The target is the FlgN protein from Planctomycetota, possibly just one domain of it: MSTQIDDALIELTCQLRNQYQELNEIVDQMLQESHFTVDQLSERIKGIKELESRLAPLRDDFRASNSVAPSVIRDPTDETIELVKNLLPKLAQLEKSTVEAANRLFPKIQESVRAVQMQRAYGSRSSSR

The starting minibinder has 63 residues: MDREKRSDERLDEAEERYKRFKRILKKNSSLSEEEIEEITAEPAAGFINALREFFEDRLEQLL

Structure prediction before any mutation:
Amino acid sequence: MSTQIDDALIELTCQLRNQYQELNEIVDQMLQESHFTVDQLSERIKGIKELESRLAPLRDDFRASNSVAPSVIRDPTDETIELVKNLLPKLAQLEKSTVEAANRLFPKIQESVRAVQMQRAYGSRSSSR
Amino acid sequence: MDREKRSDERLDEAEERYKRFKRILKKNSSLSEEEIEEITAEPAAGFINALREFFEDRLEQLL
């Protein structure tokens, strides 16, 4: 009877928590500033997806052992869950701030662009009174 | 599975739409970075909303 915890499972679990912590910090900075580039989010999300892809089979193997998660796995997982819970309202606020800025400055430009894109039928003539 | 694939696909589509729009503006204008950010704000908000949905799905998987 030996409960063997794969070192890779432990390390990747901690790395995932760290990536979510960094993502939270990036979003916090974006909320404090009046402009931001979503490209910053893209690189972090790509890293998270790559870590999750590597973690999935290790987690499946661990659960197949029917083991209760030890604290070295459970604690960083609980921290990750909390970080994701904290991230969701921050993203909602970031979206709201972005929409409000767009509505103030951009709505007439966007409406014109969308009207042209929607009316890219050849010889659009349906917009008469 | 369909749920997970759809949120991943929606995220990829929203990101691509934003980046393509931004790239076209940079290539075809002398706009400042701040002006480009203001003009691309709507697709940026769409990307952020798709991210929120993506992470909601991830939270369910972690629990």

The site is mostly helical. It combines the target's hydrophobic Leu23, Leu41, Ile45, Leu91 and Leu94 with a loop carrying Phe36 and Val38, and with charged residues such as Lys49, Glu52 and Glu95. The binder's second helix makes most of the contacts. Nothing here has been tested at the bench: every structure and every effect on binding is a model's prediction.

Each design adds mutations to the reference, the best binder so far. Mutated residues always belong to the binder, and the partners they touch belong to the target.

The first design has lysine in place of Glu42, tyrosine in place of Phe47, leucine in place of Asn49 and lysine in place of Arg58. The old residues meet the target's Gln110, Val38, Glu95 and Glu52, respectively. Is binding compromised? No, it is predicted to match the reference, which stays. Lys58 preserves the salt bridge to Glu52, and Tyr47's added contact with Leu41 and Ser42 may offset the lost hydrogen bond to Gln110.

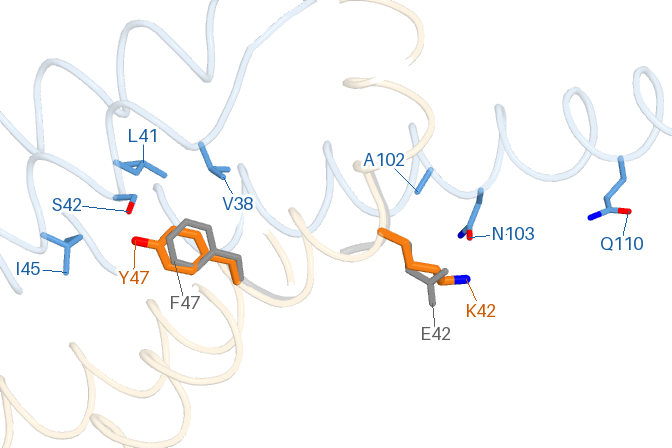
Tyrosine in place of Phe47 and lysine in place of Glu42 near the target's Val38 and Gln110, with old side chains gray, new ones orange and target residues blue. Here and below, any dashes link polar atoms that lie close in one sampled model; a bond that most other predictions lack is treated as absent in the text.

Binder Lys22 forms a salt bridge with target Asp39, and Glu37 grazes His35 and Phe36. With arginine in place of Lys22 and asparagine in place of Glu37, would the design outcompete the reference? Plausibly not; they look evenly matched in the model. Neither new residue keeps a steady contact, suggesting that the old ones contribute little.

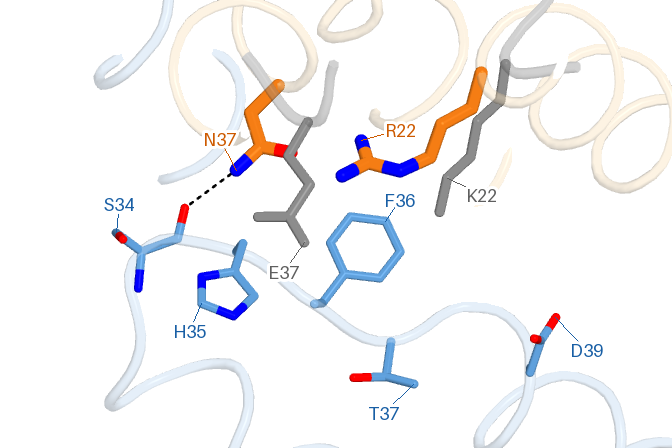
Asparagine in place of Glu37 and arginine in place of Lys22, with the target's His35, Phe36 and Asp39.

Binder Glu15 hydrogen-bonds to target Ser42, while Ala44 just reaches Thr98. Given aspartate in place of Glu15 and leucine in place of Ala44, would the binder lose grip? Yes, its predicted grip loosens. Asp15 keeps the hydrogen bond and Leu44 rests against Phe36 and Thr98, so the contacts leave the loss unexplained.

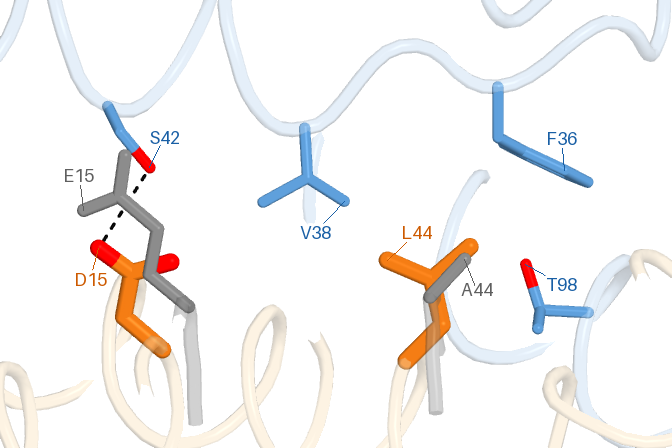
Leucine in place of Ala44 and aspartate in place of Glu15, with the target's Phe36, Ser42 and Thr98.

Suppose you need a binder at least as good as the reference. Try leucine in place of Ala45, tyrosine in place of Asn49 and valine in place of Arg52, giving up residues that touch target Thr98, Glu95, and Leu91 with Ala92, respectively. Does this clear the bar? No, it is predicted to fall short. Tyr49 finds no lasting partner and Val52 loses Ala92. Leu45 meets Glu95, Thr98 and Val99, where its bulk may hinder a close fit.

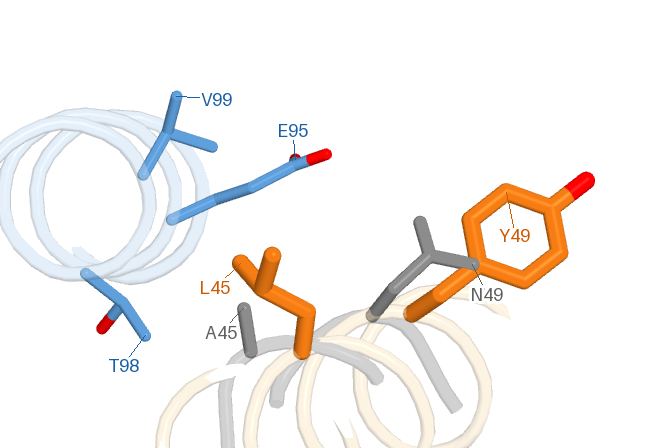
Leucine in place of Ala45 and tyrosine in place of Asn49, with the target's Glu95, Thr98 and Val99.

Binder Phe54 lies against target Lys49, and Arg58 forms a salt bridge with Glu52. Do tyrosine in place of Phe54 and methionine in place of Arg58 make a better binder? Yes, the model says they do, and this becomes the reference. Both retain their partners, though the salt bridge goes, and the binder's first helix gains hydrogen bonds to target Thr37 and Asp39. Tyrosine's hydroxyl may suit the polar surroundings of Lys49, but neither mutation is tested alone.

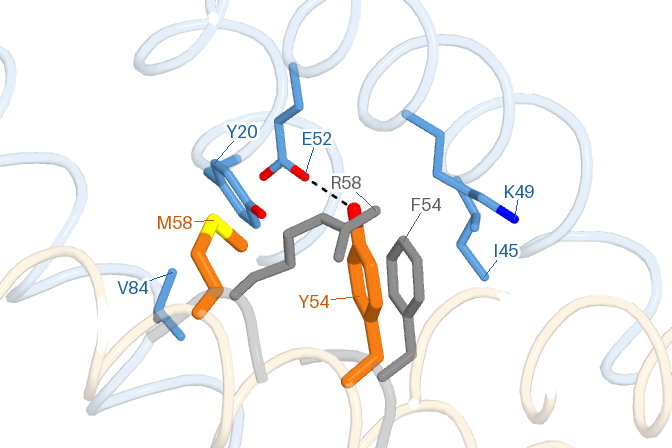
Methionine in place of Arg58 and tyrosine in place of Phe54, with the target's Lys49 and Glu52.

Now take glutamine in place of Glu15, arginine in place of Lys22, tryptophan in place of Phe55 and leucine in place of Met58. The old residues contact target Ser42, Thr37 with Asp39, a patch including Tyr20, Leu23 and Leu91, and Glu52, respectively. Does binding suffer? Yes, it is predicted to weaken. Trp55 adds a hydrogen bond to Tyr20, but those from positions 15 and 22 disappear. These losses, or crowding by the larger ring, could be responsible.

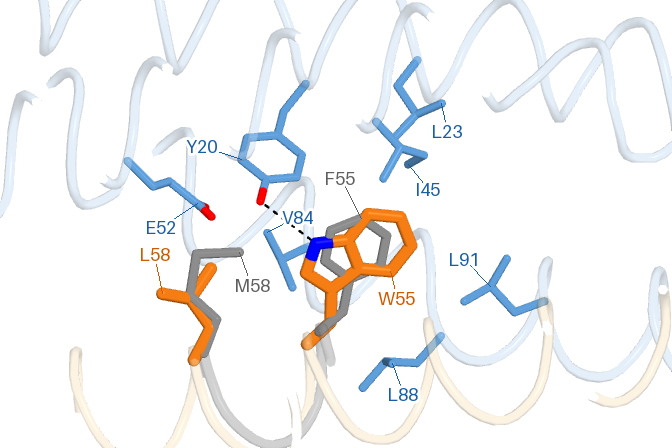
Tryptophan in place of Phe55 and leucine in place of Met58, with the target's Tyr20, Leu23, Glu52 and Leu91.

Binder Phe47 touches target Val38 and Ile45, Arg52 pairs with Glu95, and Met58 leans on Glu52. With tyrosine in place of Phe47, histidine in place of Arg52 and arginine in place of Met58, would the design beat the reference? Plausibly not; the model has them level. Tyr47 loses Ile45, while His52 trades the salt bridge for a hydrogen bond to Leu88's backbone. Arg58 pairs with Glu52 again but sits near the positive Arg59, so gains and losses may cancel.

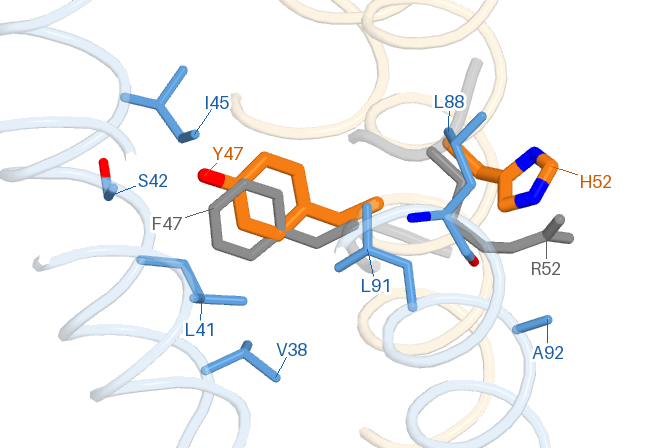
Histidine in place of Arg52 and tyrosine in place of Phe47, with the target's Val38, Ile45 and Leu88.

Binder Asp12 pairs with target Lys49, Glu37 brushes the loop, and Ile48 nestles among Val38, Leu91, Leu94 and Glu95. Would asparagine in place of Asp12, histidine in place of Glu37 and glutamate in place of Ile48 cost it grip? Yes, the predicted grip loosens greatly. Asn12 retains only a hydrogen bond, and His37 touches Thr37. The likeliest cause is Glu48, which hydrogen-bonds to Thr98 but brings negative charge into a greasy pocket beside Glu95.

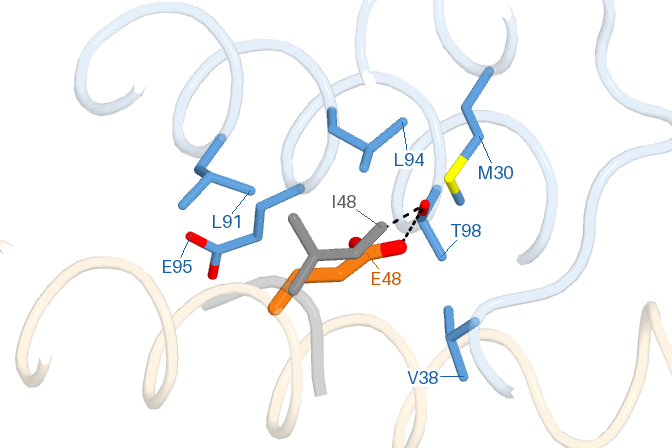
Glutamate in place of Ile48, with the target's Val38, Leu94, Glu95 and Thr98.

Consider asparagine in place of Arg17, tyrosine in place of Phe47, phenylalanine in place of Ile48 and glycine in place of Leu59. Arg17 has no steady partner, Phe47 and Ile48 share target Val38, and Leu59 covers Ile81, Val84 and Lys85. Is this at least as good as the reference? No, it is predicted to fall far short. Asn17 reaches Arg120 and Phe48 extends to Met30, Phe36 and Leu41, but Gly59 hardly contacts anything. Glycine removes packing and tends to destabilize helices, making it the main suspect.

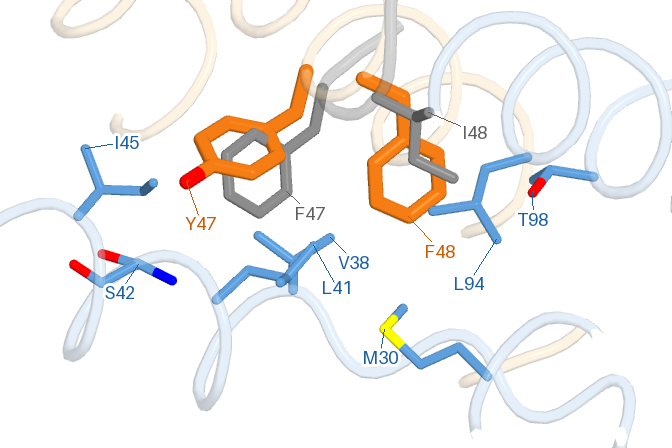
Phenylalanine in place of Ile48 and tyrosine in place of Phe47, with the target's Met30, Val38, Leu41 and Leu94.

Binder Glu15 hydrogen-bonds to target Ser42, and Glu38 rests on Leu105. Do histidine in place of Glu15 and tyrosine in place of Glu38 improve the binder? No, it is predicted to be no different. His15 keeps the bond, and Tyr38 moves to Ala102 and Ile109, perhaps just exchanging one contact for another.

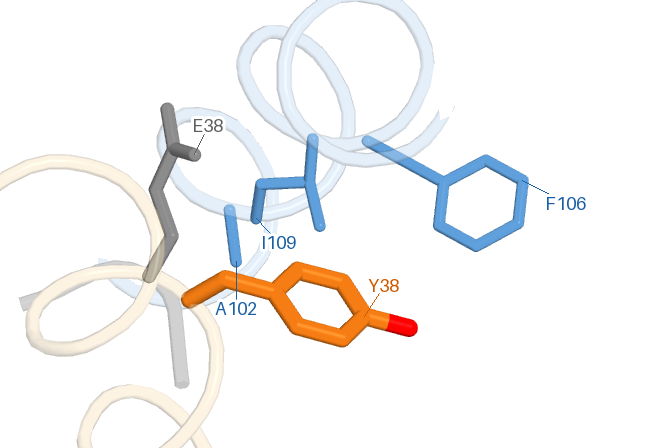
Tyrosine in place of Glu38, with the old binder overlaid on the new pose near the target's Ala102, Phe106 and Ile109.

Binder Ile39 touches target Ile109, while Ala45 skims Glu95, Thr98 and Val99. Do tyrosine in place of Ile39 and aspartate in place of Ala45 compromise binding? Yes, according to the prediction. Tyr39 loses Ile109, and Asp45 lands close to Glu95, where like charges probably repel.

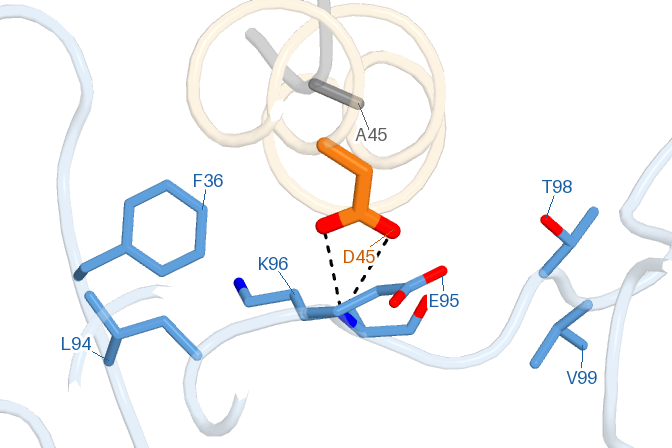
Aspartate in place of Ala45, with the target's Glu95, Thr98 and Val99.

Next come leucine in place of Ile39, leucine in place of Ala44, phenylalanine in place of Ile48 and arginine in place of Asn49. The old residues meet target Ile109, Val38, the pocket around Leu94 and, faintly, Glu95. Would this design outcompete the reference? Yes, the model suggests it would, and it becomes the reference. Leu39 keeps Ile109, Leu44 covers Phe36 and Thr98, Phe48 reaches Met30, Phe36 and Leu41, and Arg49 forms a salt bridge with Glu95. Fuller packing and complementary charge are plausible reasons. Leu44 and Phe48 each appear earlier in weaker designs, so the accompanying mutations seem to matter.

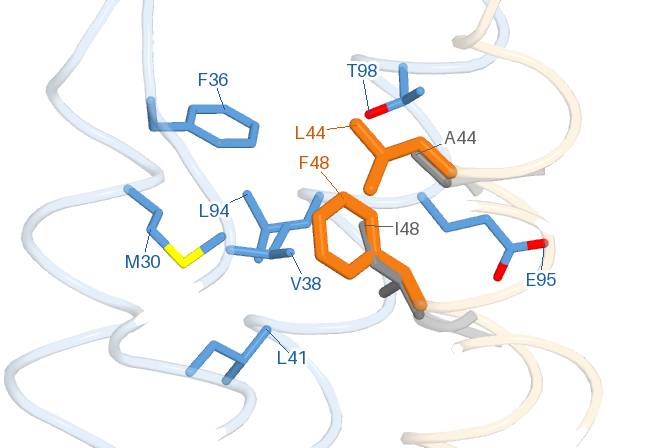
Phenylalanine in place of Ile48 and leucine in place of Ala44, with the target's Met30, Phe36, Leu41 and Thr98.

Binder Glu38 grazes target Phe106, Phe47 and Phe48 share Leu41, and Arg52 pairs with Glu95. With serine in place of Glu38, leucine in place of Phe47, aspartate in place of Phe48 and serine in place of Arg52, would grip be lost? Yes, a great deal of it, the model predicts. Ser38 touches Leu105, but Leu47 and Ser52 scarcely reach the target. Asp48 hydrogen-bonds to Thr98 while abandoning Met30, Phe36 and Leu41, again suggesting that an acid suits this pocket poorly.

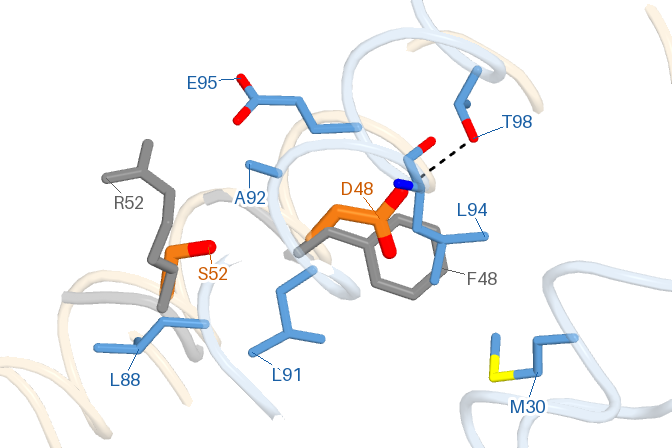
Aspartate in place of Phe48 and serine in place of Arg52, with the target's Met30, Leu91, Leu94 and Glu95.

Binder Glu15, Ala45 and Leu63 contact target Ser42, Thr98 and Ile81, respectively. Does a design with aspartate in place of Glu15, histidine in place of Ala45 and proline in place of Leu63 measure up to the reference? No, its predicted binding falls short. Asp15 keeps its bond, Pro63 lets go of Ile81, and His45 shifts to Glu95 and Val99. Position 45 may have little room, though Asp15 also recurs here in a weaker design.

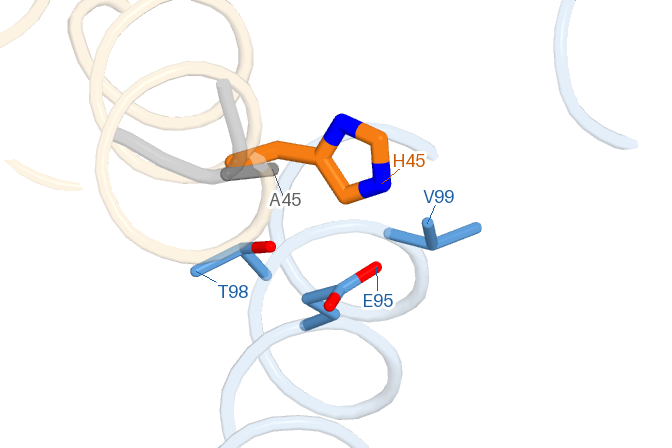
Histidine in place of Ala45, with the target's Glu95, Thr98 and Val99.

Binder Glu34 brushes target His35, Leu44 covers Phe36 and Thr98, and Glu56 rests on Leu88. Do arginine in place of Glu34, tryptophan in place of Leu44 and serine in place of Glu56 make a better binder? No, a much worse one is predicted. Arg34 has no steady partner and Ser56 only skims Leu88. Trp44 turns toward Met30 and Leu41, where it may compete for space with the binder's own Phe48.

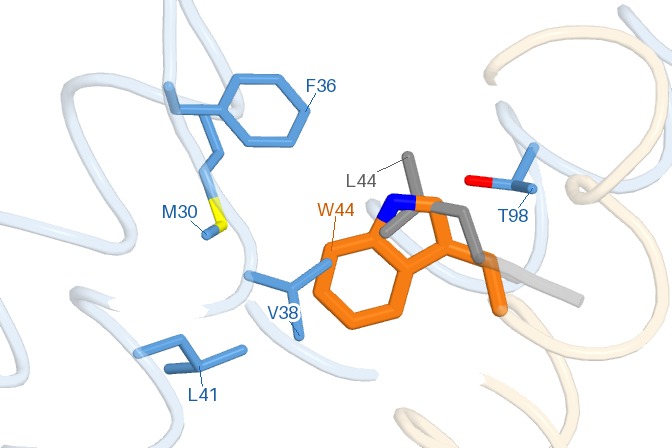
Tryptophan in place of Leu44, with the target's Met30, Phe36, Val38 and Leu41.

Binder Glu38 and Glu42 lightly touch target Phe106 and Ala102, while Arg52 lies along Leu91 and Ala92 and pairs with Glu95. Do phenylalanine in place of Glu38, methionine in place of Glu42 and histidine in place of Arg52 compromise binding? No, an improvement is predicted, giving a new reference. Phe38 spreads over Ala102, Leu105, Phe106 and Ile109, and binder Glu34 gains a salt bridge to target Lys108. His52 hydrogen-bonds to Leu88's backbone, while Met42 has no steady contact. Covering the hydrophobic patch may help most, although tyrosine at 38 earlier brings no net gain in different company.

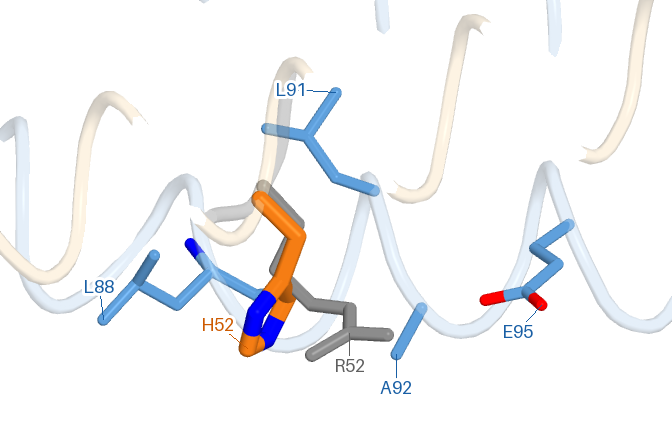
Histidine in place of Arg52, with the target's Leu88, Leu91, Ala92 and Glu95.

Binder Tyr18 touches target Val38, Glu37 and Phe38 share Leu105, and Leu51 sits among Leu41, Ile45 and Leu91. With glutamate in place of Tyr18, glutamine in place of Glu37, leucine in place of Phe38 and alanine in place of Leu51, would the design outcompete the reference? No, the model suggests it would lose. Gln37 and Leu38 both leave Leu105, and Glu18 and Ala51 make only glancing contacts. Thinner hydrophobic packing is the likely cost.

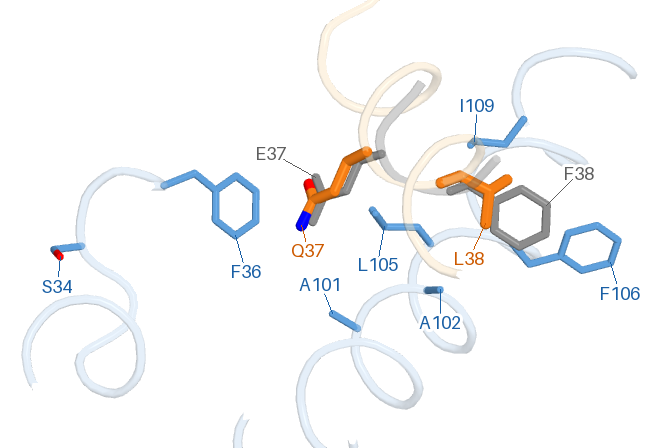
Leucine in place of Phe38 and glutamine in place of Glu37, with the target's Phe36, Leu105, Phe106 and Ile109.

The best design overall carries Phe38, Leu39, Met42, Leu44, Phe48, Arg49, His52, Tyr54 and Met58. It is predicted to bind far better than the start, with a confidently modelled interface.

Its sequence is: MDREKRSDERLDEAEERYKRFKRILKKNSSLSEEEIEFLTAMPLAGFFRALHEYFEDMLEQLL

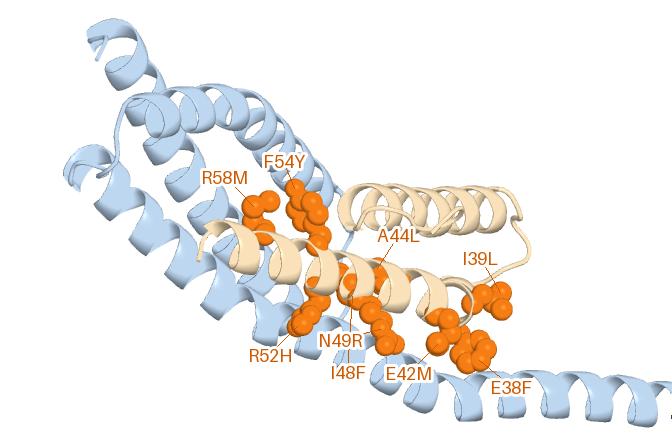
The whole final complex, with the target pale blue, the binder pale orange and side chains that differ from the start as orange spheres.

What does this target want? The predictions favor a hydrophobic stripe along the binder's second helix. That means phenylalanine at 38 for the patch around target Leu105, leucine at 44 beside Phe36, and phenylalanine at 48 reaching Met30 and Leu41. The stripe continues through binder Phe47, Leu51, Phe55 and Leu59. Along its edges, the favored binder has Arg49 facing target Glu95, His52 at Leu88's backbone, Tyr54 against Lys49 and a small alanine at 45.

The predictions disfavor acids at binder positions 45 and 48, bulk at 45, tryptophan at 44 or 55, and very small residues at 51 or 59. Because the mutations always come in groups, each of these preferences is an inference.